How a minibinder meets a tetratricopeptide repeat protein

The target is a tetratricopeptide repeat protein from Asanoa ishikariensis, and the sequence shown may be only one domain of it. Proteins of this family stack pairs of helices into scaffolds that often hold other proteins. The site is a mostly helical surface edged by loops, and the binder is a minibinder of 79 residues with three helices. All structures and binding verdicts here are computed from modelled interfaces; none is measured.

Target sequence: MPTSPPTKCALAAILDGLGRDDEAEQLIQEALEVFERIADHHEVAVCLHNLGSIYHRRAEPARAEPLYRRALAIKERALGPDHPELATTLTNLGTLCEQRGRAAEALVFYGRAISVLEGVVEDDHPTLTVCREQQAALSTRE

Starting design, the first reference: MKYSWRDWQEELDKAKEELKAAGMSEEGLKKFAKIMYEKFFELIGEYLSEDGTRRDYESIYEDFKDFARELIRLYLELR

In silico complex, binder last:
Amino acid sequence: MPTSPPTKCALAAILDGLGRDDEAEQLIQEALEVFERIADHHEVAVCLHNLGSIYHRRAEPARAEPLYRRALAIKERALGPDHPELATTLTNLGTLCEQRGRAAEALVFYGRAISVLEGVVEDDHPTLTVCREQQAALSTRE
Amino acid sequence: MKYSWRDWQEELDKAKEELKAAGMSEEGLKKFAKIMYEKFFELIGEYLSEDGTRRDYESIYEDFKDFARELIRLYLELR
Repeated sequence: MPTSPPTKCALAAILDGLGRDDEAEQLIQEALEVFERIADHHEVAVCLHNLGSIYHRRAEPARAEPLYRRALAIKERALGPDHPELATTLTNLGTLCEQRGRAAEALVFYGRAISVLEGVVEDDHPTLTVCREQQAALSTRE
Repeated sequence: MKYSWRDWQEELDKAKEELKAAGMSEEGLKKFAKIMYEKFFELIGEYLSEDGTRRDYESIYEDFKDFARELIRLYLELR
């Protein structure tokens, strides 16, 4: 049971939560190889997003960005452009673009993230609140 | 239609209290919450699906609870 690809993704999530990034990275890459082989596109996108998040936290945005963009593209194709599952990847791309000095692109990503969440959750949802705060802070500096 | 996070938040809070009691740091709890928010958005999207693969609400809610239990179990094994 613990060796299945979904179990490896759950384990990687816990290891990431424990600050054990190297172990999480290894498990995500193992799961990614399996999901790619069986053509489970949704799980590939989940793995890519999570791997990007690890590199993003390590201050390696050049490694994180292509992973987030691949994840977003797969999710958009599979789920449509307004699906709420896009929200976290959009927000992370917004943050990453902002960190790389691309404020206009960051604002577009934040705006998209807000748009997909507003159709699903109430205004007091923590994820929506954080995304709006990030957008507002960037807009004020620009 | 907007969906209330309240019932799902209650389940998330129960899981966070269990993890906190088991020694998870505040930083770990924040990462756990983020993972559960992502799972929520995945599952609610399956409930809202219009392509004939729509799942019923009770089923996705049970999957959310099961996912939290699995993460707790894994934390207890790894800590």

On the target, one part of the site is greasy and small-featured, with Ala10, Leu11, Ala13, Ile14, Leu15 and Leu18. Another is polar and charged, with His42, Glu43, His49, Asn50, Arg57 and Glu85. A third gathers Pro84, Leu117, Val120, Val121, His125 and Thr127. The binder's second helix runs across much of this surface, its third helix covers the greasy part, and its first residues reach the loop around Val120.

1. Q: What happens when glutamate 38 to alanine, on the binder's second helix, is combined with leucine 74 to phenylalanine and tyrosine 75 to leucine on its third?
A: This mutant is predicted to bind worse, so the reference stays the starting design. There, the binder's Glu38 hydrogen-bonds to target His49 and rests on Thr88, Leu74 covers Ala10 and Leu11, and Tyr75 covers Ile14 and Leu18. The model finds no trustworthy placement for the mutant, so its new contacts are unknown, and the three replacements cannot be judged separately.

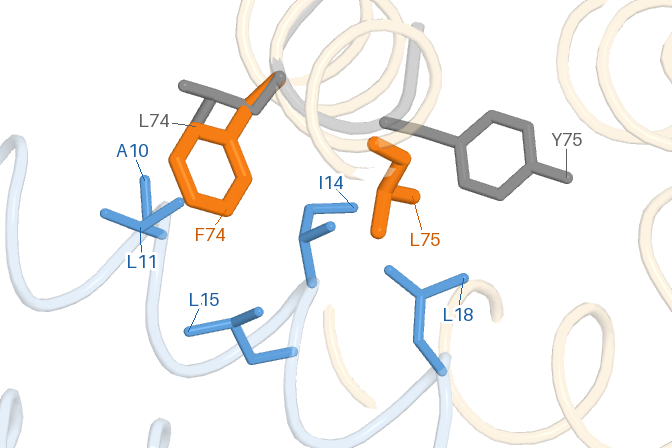
Leucine 74 to phenylalanine and tyrosine 75 to leucine, laid onto the earlier design's pose near target Ala10, Leu11, Ile14, Leu15 and Leu18; old side chains are gray, new ones orange and target residues blue. Throughout, dashed lines are the polar contacts of just the one model drawn; only those that persist from model to model count as bonds in the text.

2. Q: What does glutamate 38 to phenylalanine do on its own?
A: It is predicted to bind about as well as the reference, which stays in place. The binder's Glu38 loses its hydrogen bond to target His49, but Phe38 lies against Val46, His49 and Thr88. Perhaps the larger greasy surface makes up for the lost polar contact.

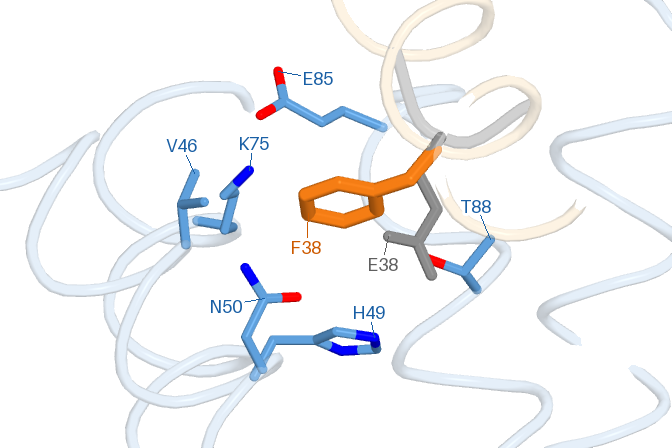
Glutamate 38 to phenylalanine, with target Val46, His49, Asn50, Lys75, Glu85 and Thr88.

3. Q: How does the binder respond to glycine 45 to tryptophan on its second helix, together with glutamate 70 to tyrosine and tyrosine 75 to valine on its third?
A: The prediction is worse binding, and the reference is unchanged. In it, Gly45 only grazes target His83 and Pro84, Glu70 grazes Thr7 and Ala10, and Tyr75 lies on Ile14 and Leu18. The mutant has no reliable modelled pose. Bulk at position 45 may be a problem, but the trio does not show which replacement does the harm.

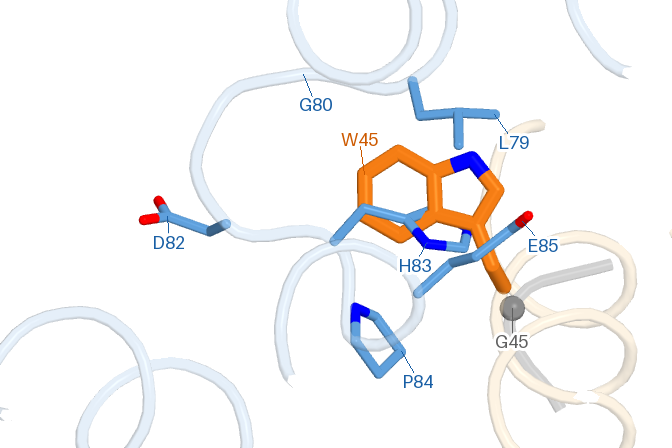
Glycine 45 to tryptophan, laid onto the earlier design's pose, with target Leu79, Gly80, Asp82, His83, Pro84 and Glu85.

4. Q: Can the second helix take glycine 28 to arginine?
A: This single replacement is predicted to bind worse and is not kept. The binder's Gly28 lightly touches target Gly17, and no dependable pose shows where Arg28 would go. A long, charged side chain probably suits this close, glycine-to-glycine spot poorly.

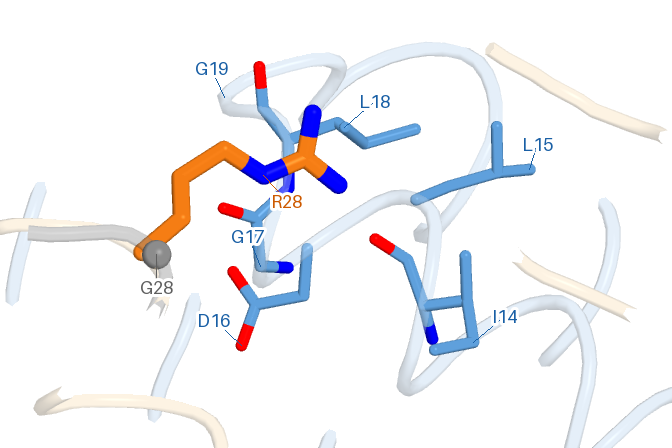
Glycine 28 to arginine, laid onto the earlier design's pose, with target Ile14, Leu15, Asp16, Gly17, Leu18 and Gly19.

5. Q: What follows from phenylalanine 40 to leucine, also on the second helix?
A: Worse binding is predicted, so Phe40 remains in the reference. Its ring lies against target Val121, whereas the leucine mutant yields no pose worth trusting. Leucine is greasy too, so the missing aromatic ring is a plausible reason.

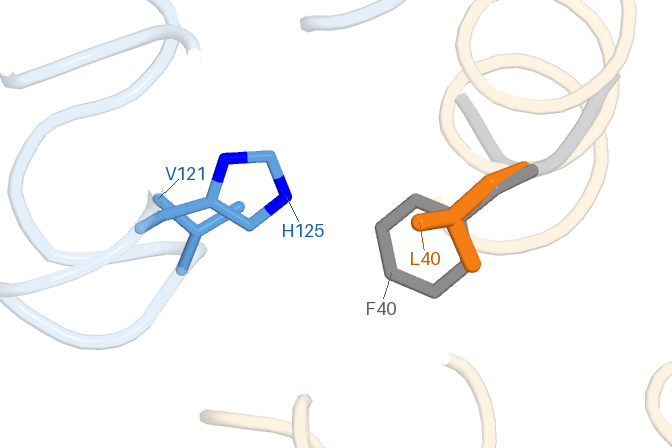
Phenylalanine 40 to leucine, with target Val121 and His125.

6. Q: What if the second helix is trimmed by isoleucine 35 to alanine?
A: The mutant is predicted to bind about equally well, and the reference stands. The binder's Ile35 covers target Ala13, while Ala35 has no lasting contact with the target. Elsewhere, the binder's Tyr3 gains packing on Val120, which may offset the loss.

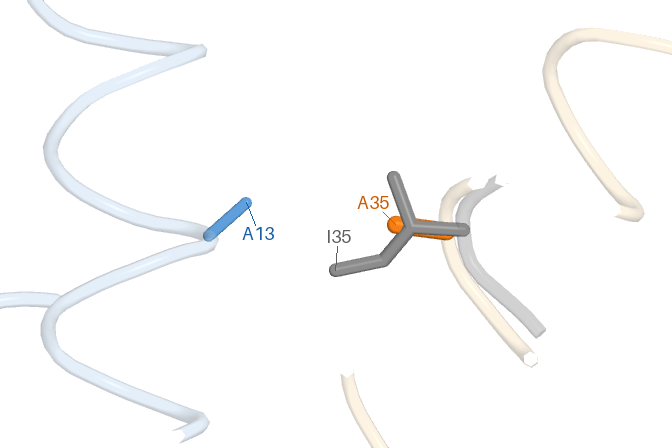
Isoleucine 35 to alanine, with target Ala13.

7. Q: And phenylalanine 40 to tyrosine, which keeps a ring but adds a hydroxyl?
A: Predicted binding is about the same, so the reference does not change. Phe40 rests on target Val121; Tyr40 rests on Val121 and also His125. Keeping the aromatic ring probably preserves the fit, though the extra contact brings no predicted gain.

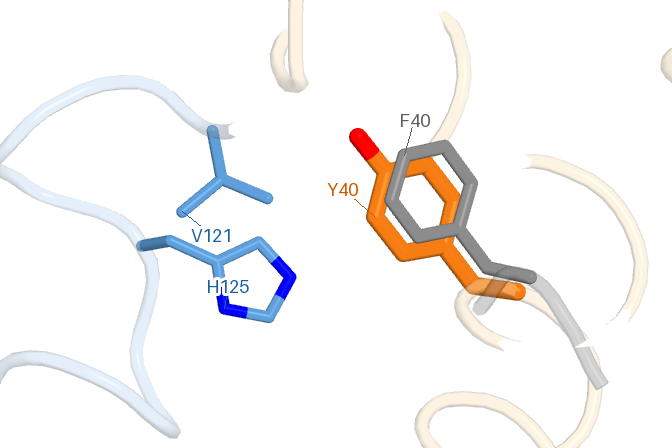
Phenylalanine 40 to tyrosine, with target Val121 and His125.

8. Q: What does phenylalanine 41 to valine do, one residue further along?
A: It is predicted to bind worse, and Phe41 is retained. That side chain spans target Pro84, Leu117, His125 and Thr127. The mutant has no confidently modelled position, but valine is much smaller and likely leaves part of this greasy patch uncovered.

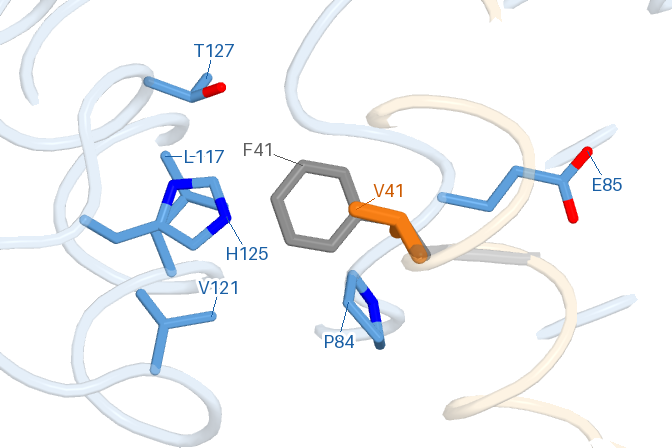
Phenylalanine 41 to valine, laid onto the earlier design's pose, with target Pro84, Glu85, Leu117, Val121, His125 and Thr127.

9. Q: What is the effect of serine 25 to asparagine, in the loop before the second helix?
A: This mutant is predicted to bind better and becomes the reference, so Asn25 is carried forward. Ser25 has no steady contact; Asn25 lightly meets target Gly17 and Leu18. The binder's Tyr75 meanwhile loses its packing on Ile14. Asparagine's greater reach may help, though such light contacts explain the gain only in part.

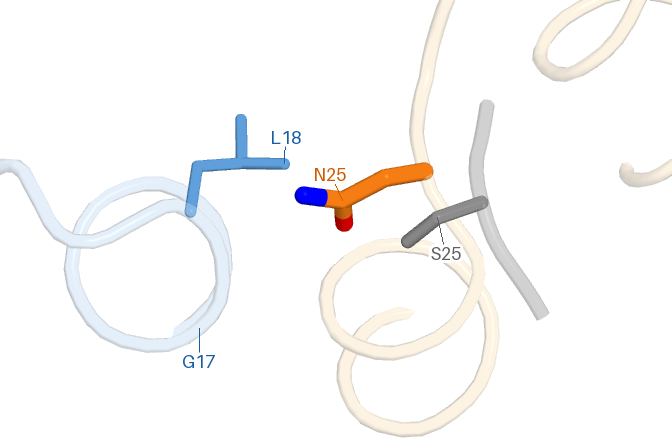
Serine 25 to asparagine, with target Gly17 and Leu18.

10. Q: Next come three replacements on the second helix: lysine 31 to methionine, lysine 34 to arginine and glutamate 42 to arginine. What do they do together?
A: They are predicted to bind better, and all three enter the new reference. Lys31 gives up a hydrogen bond to target Ser53 but also its closeness to like-charged Arg57; Met31 lies on Ala13 and Arg57. Arg34 touches Arg57 lightly. Glu42 sits near Glu43 and Glu85, whereas Arg42 forms a salt bridge with Glu43, hydrogen-bonds to His42 and still packs on Glu85. The binder's Glu27 also gains a salt bridge with Arg57. Better-matched charge is a likely reason, but no single replacement can claim the credit.

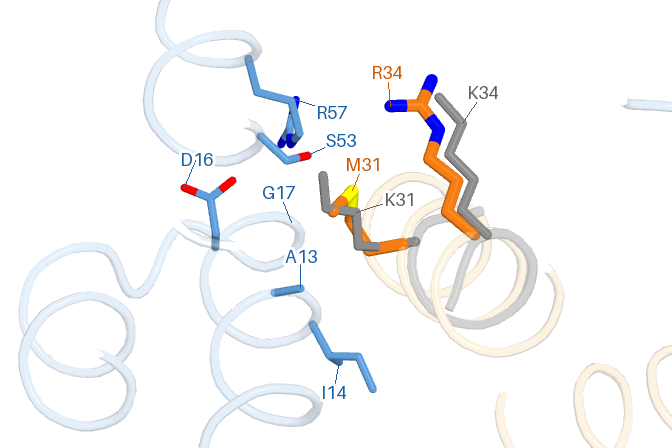
Lysine 31 to methionine and lysine 34 to arginine, with target Ala13, Ile14, Asp16, Gly17, Ser53 and Arg57.

11. Q: Does phenylalanine 40 to tyrosine behave differently in this new reference?
A: No: it is again predicted to bind about equally well, and Phe40 stays. Tyr40 touches target Val121 and His125 only lightly. The binder's Trp5 gains hydrogen bonds to Glu122 and Asp124 and packs on Glu122, while Phe41 loses Ala87. As before, the aromatic ring is kept, which fits the level result.

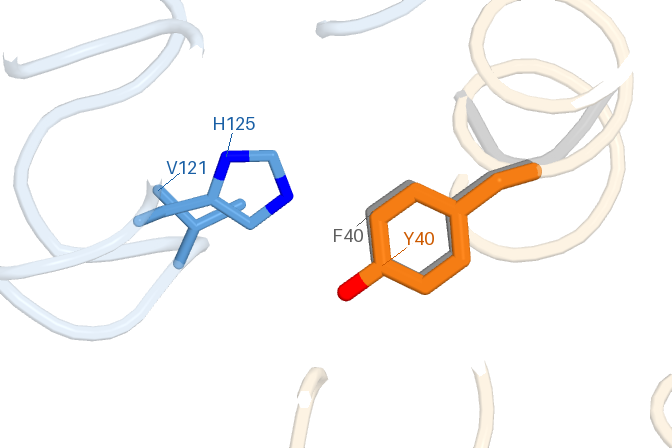
Phenylalanine 40 to tyrosine in the newer reference, with target Val121 and His125.

12. Q: What happens with asparagine 25 to aspartate, glycine 28 to aspartate and arginine 34 to histidine?
A: The mutant is predicted to bind worse, and none of the three is kept. Asp25 and His34 lose the light contacts of Asn25 and Arg34, while Asp28 packs on target Gly17. Beyond these positions, the salt bridge from the binder's Glu27 to Arg57 disappears, as does packing by Phe32 on Ile14 and Leu74 on Thr7; Leu78 gains Leu15. The lost salt bridge may matter, but the replacements cannot be separated.

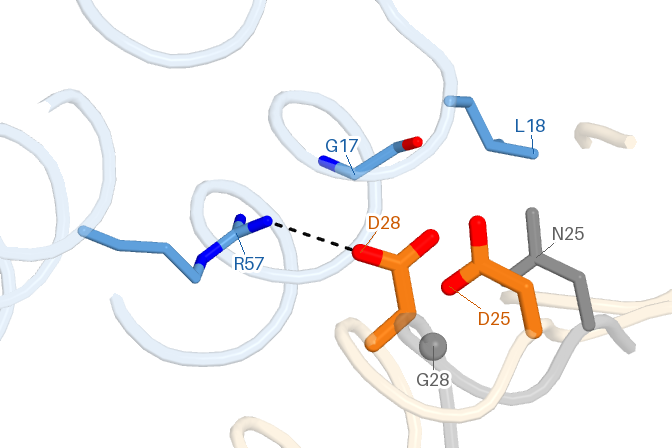
Glycine 28 to aspartate and asparagine 25 to aspartate, with target Gly17, Leu18 and Arg57.

13. Q: How much depends on tyrosine 3, near the start of the binder, when it goes to arginine?
A: Predicted binding is about the same, and the reference keeps Tyr3. That residue shares a backbone-to-backbone hydrogen bond with target Val120 and packs on it; Arg3 holds no steady contact. The binder's Leu78 gains packing on Leu15 but loses its backbone hydrogen bond to Arg20, and Phe41 loses Ala87. These contacts do not explain why so much loss costs so little.

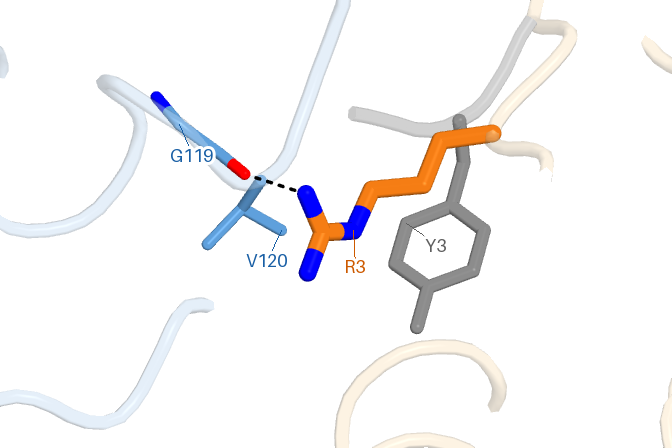
Tyrosine 3 to arginine, with target Gly119 and Val120.

14. Q: What does leucine 74 to alanine do on the third helix?
A: It is predicted to bind better, so Ala74 joins the reference. Leu74 packs on target Thr7, while Ala74 just brushes Thr3, Thr7 and Leu11. Elsewhere, the binder's Met24 and Met31 both gain packing on Ile14. A smaller side chain may let neighbours settle better, though that is only an inference.

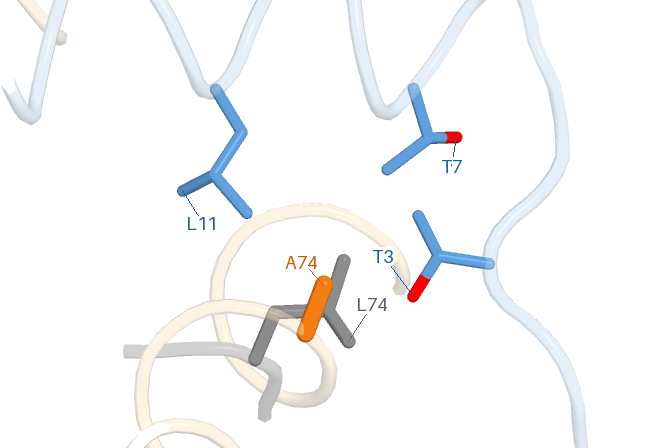
Leucine 74 to alanine, with target Thr3, Thr7 and Leu11.

15. Q: What if isoleucine 35 to phenylalanine puts a large ring on the second helix?
A: Binding is predicted to be far worse, and Ile35 stays. Ile35 covers target Ala10 and Ala13; Phe35 keeps Ala10, loses Ala13 and adds Val46 and Asn50. The binder's Met31 also loses Ile14. Phenylalanine may be too bulky here, but the listed contacts alone do not account for so large a drop.

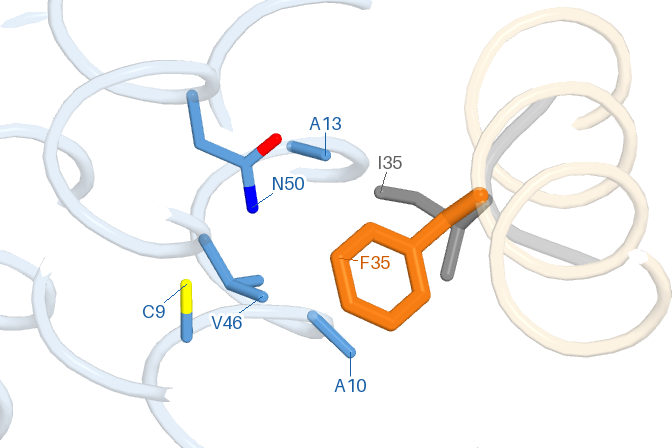
Isoleucine 35 to phenylalanine, with target Cys9, Ala10, Ala13, Val46 and Asn50.

16. Q: What results from methionine 1 to arginine, arginine 34 to asparagine and isoleucine 35 to valine?
A: The mutant is predicted to bind about as well as the reference, which is unchanged. The binder's Met1 gives up faint contact with target Gly119 and Val120, Arg34 its hydrogen bond to Ser53, and Ile35 its packing on Ala13, though Val35 keeps Ala10. The binder's Arg73 gains a hydrogen bond to the backbone of target Met1. That may compensate, but the separate effects stay hidden.

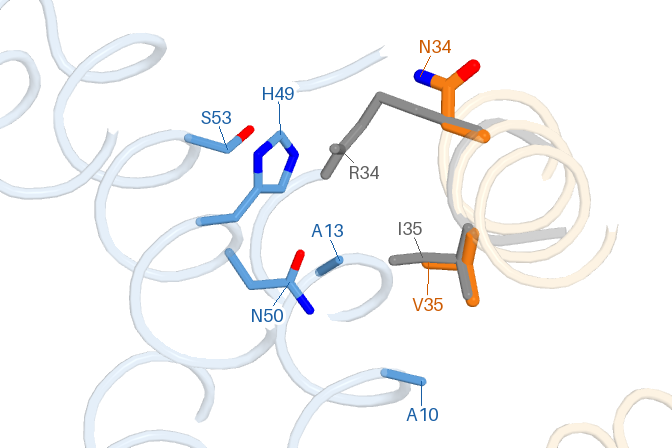
Isoleucine 35 to valine and arginine 34 to asparagine, with target Ala10, Ala13, His49, Asn50 and Ser53.

17. Q: Can phenylalanine 41 to isoleucine fill the same patch?
A: It is predicted to bind about equally well, and Phe41 is kept. Ile41 still covers target Pro84, Leu117, His125 and Thr127, losing only Thr88. Isoleucine is bulkier than valine, which probably lets it hold most of the greasy contact.

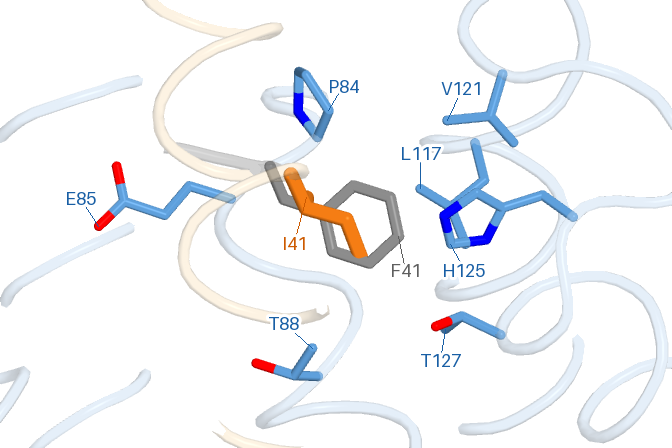
Phenylalanine 41 to isoleucine, with target Pro84, Glu85, Thr88, Leu117, Val121, His125 and Thr127.

18. Q: What do phenylalanine 40 to histidine and arginine 79 to glutamine, in the binder's final loop, do as a pair?
A: They leave predicted binding about the same, and neither is carried forward. His40 swaps packing on target Val121 for a light touch on His125. Arg79 only grazes Arg20, whereas Gln79 hydrogen-bonds to it, and the binder's Tyr75 gains Leu11. Histidine is still aromatic, which may limit the cost, but the pair could also hide opposing effects.

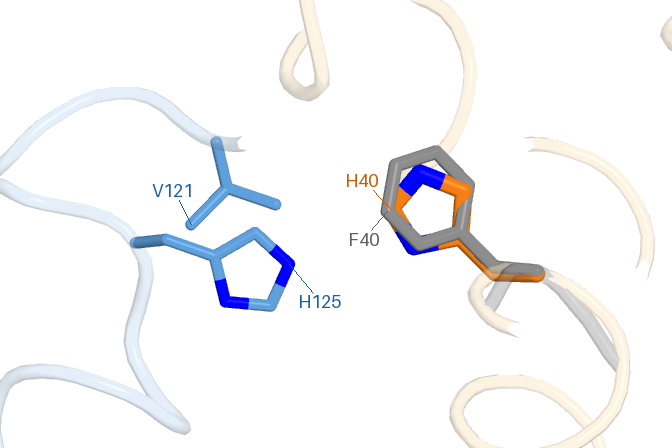
Phenylalanine 40 to histidine, with target Val121 and His125.

19. Q: What happens when isoleucine 35 to glutamate is paired with arginine 79 to glutamine?
A: This mutant is predicted to bind better, and both replacements enter the reference. Glu35 keeps the packing on target Ala10 and Ala13 and adds a hydrogen bond to Asn50. Gln79 hydrogen-bonds to Arg20. The binder's Met1 gains packing on Val120, Val121 and Glu122, while Glu38 loses its bond to His49. A polar group facing Asn50 is a likely help, but the pair leaves the credit shared.

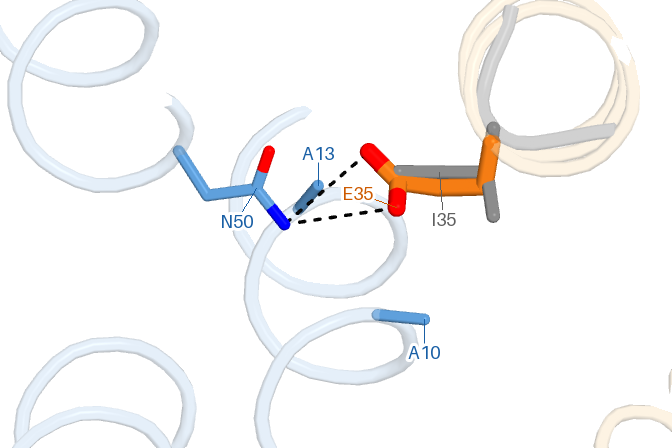
Isoleucine 35 to glutamate, with target Ala10, Ala13 and Asn50.

The last reference is the best design overall, and it is predicted to bind far better than the starting design. It carries Asn25, Met31, Arg34, Glu35, Arg42, Ala74 and Gln79.

Final design: MKYSWRDWQEELDKAKEELKAAGMNEEGLKMFAREMYEKFFRLIGEYLSEDGTRRDYESIYEDFKDFARELIRAYLELQ

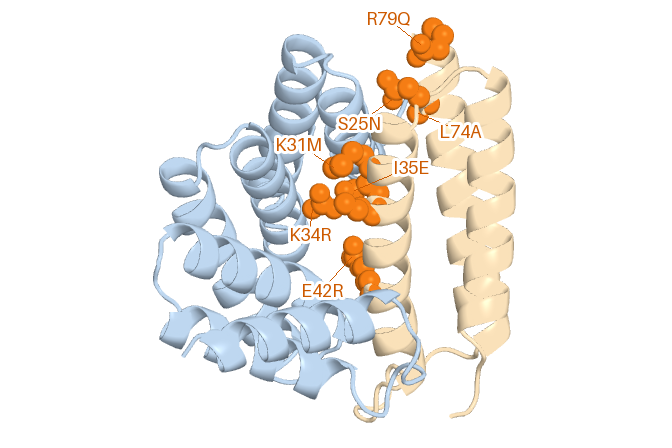
The whole final complex, with the target pale blue, the binder pale orange and the side chains that differ from the start shown as orange spheres.

What does this target want from a binder? The predictions favor a second helix that carries most of the interface. At position 40 they favor an aromatic side chain near target Val121 and His125: tyrosine holds level, histidine does so in a pair, and leucine does worse. At position 41 they favor a large greasy one over Pro84, Leu117, His125 and Thr127, where isoleucine matches phenylalanine and valine falls short.

Charge should answer charge. Arginine at 42 suits target Glu43 and Glu85, and an uncharged methionine at 31 avoids crowding Arg57, which the binder's Glu27 can pair with; still, the replacements at 31, 34 and 42 arrive together. At 35, glutamate can touch the small alanines and reach Asn50, although its gain is shared with Gln79. Alanine and, in a group, valine are tolerated there, while phenylalanine is the one to avoid.

Small or modest side chains serve the edges: asparagine at 25 and alanine at 74 each do better alone. Glycine at 28 is best left in place, since arginine does worse, and aspartate does too within a group. Positions 3 and 38 look more forgiving, as arginine at 3 and phenylalanine at 38 change little. Along the third helix, Leu71, Tyr75 and Leu78 cover target Leu11 and its greasy neighbours in the final model; replacements of Tyr75 appear only in groups that do worse, so its own importance remains open.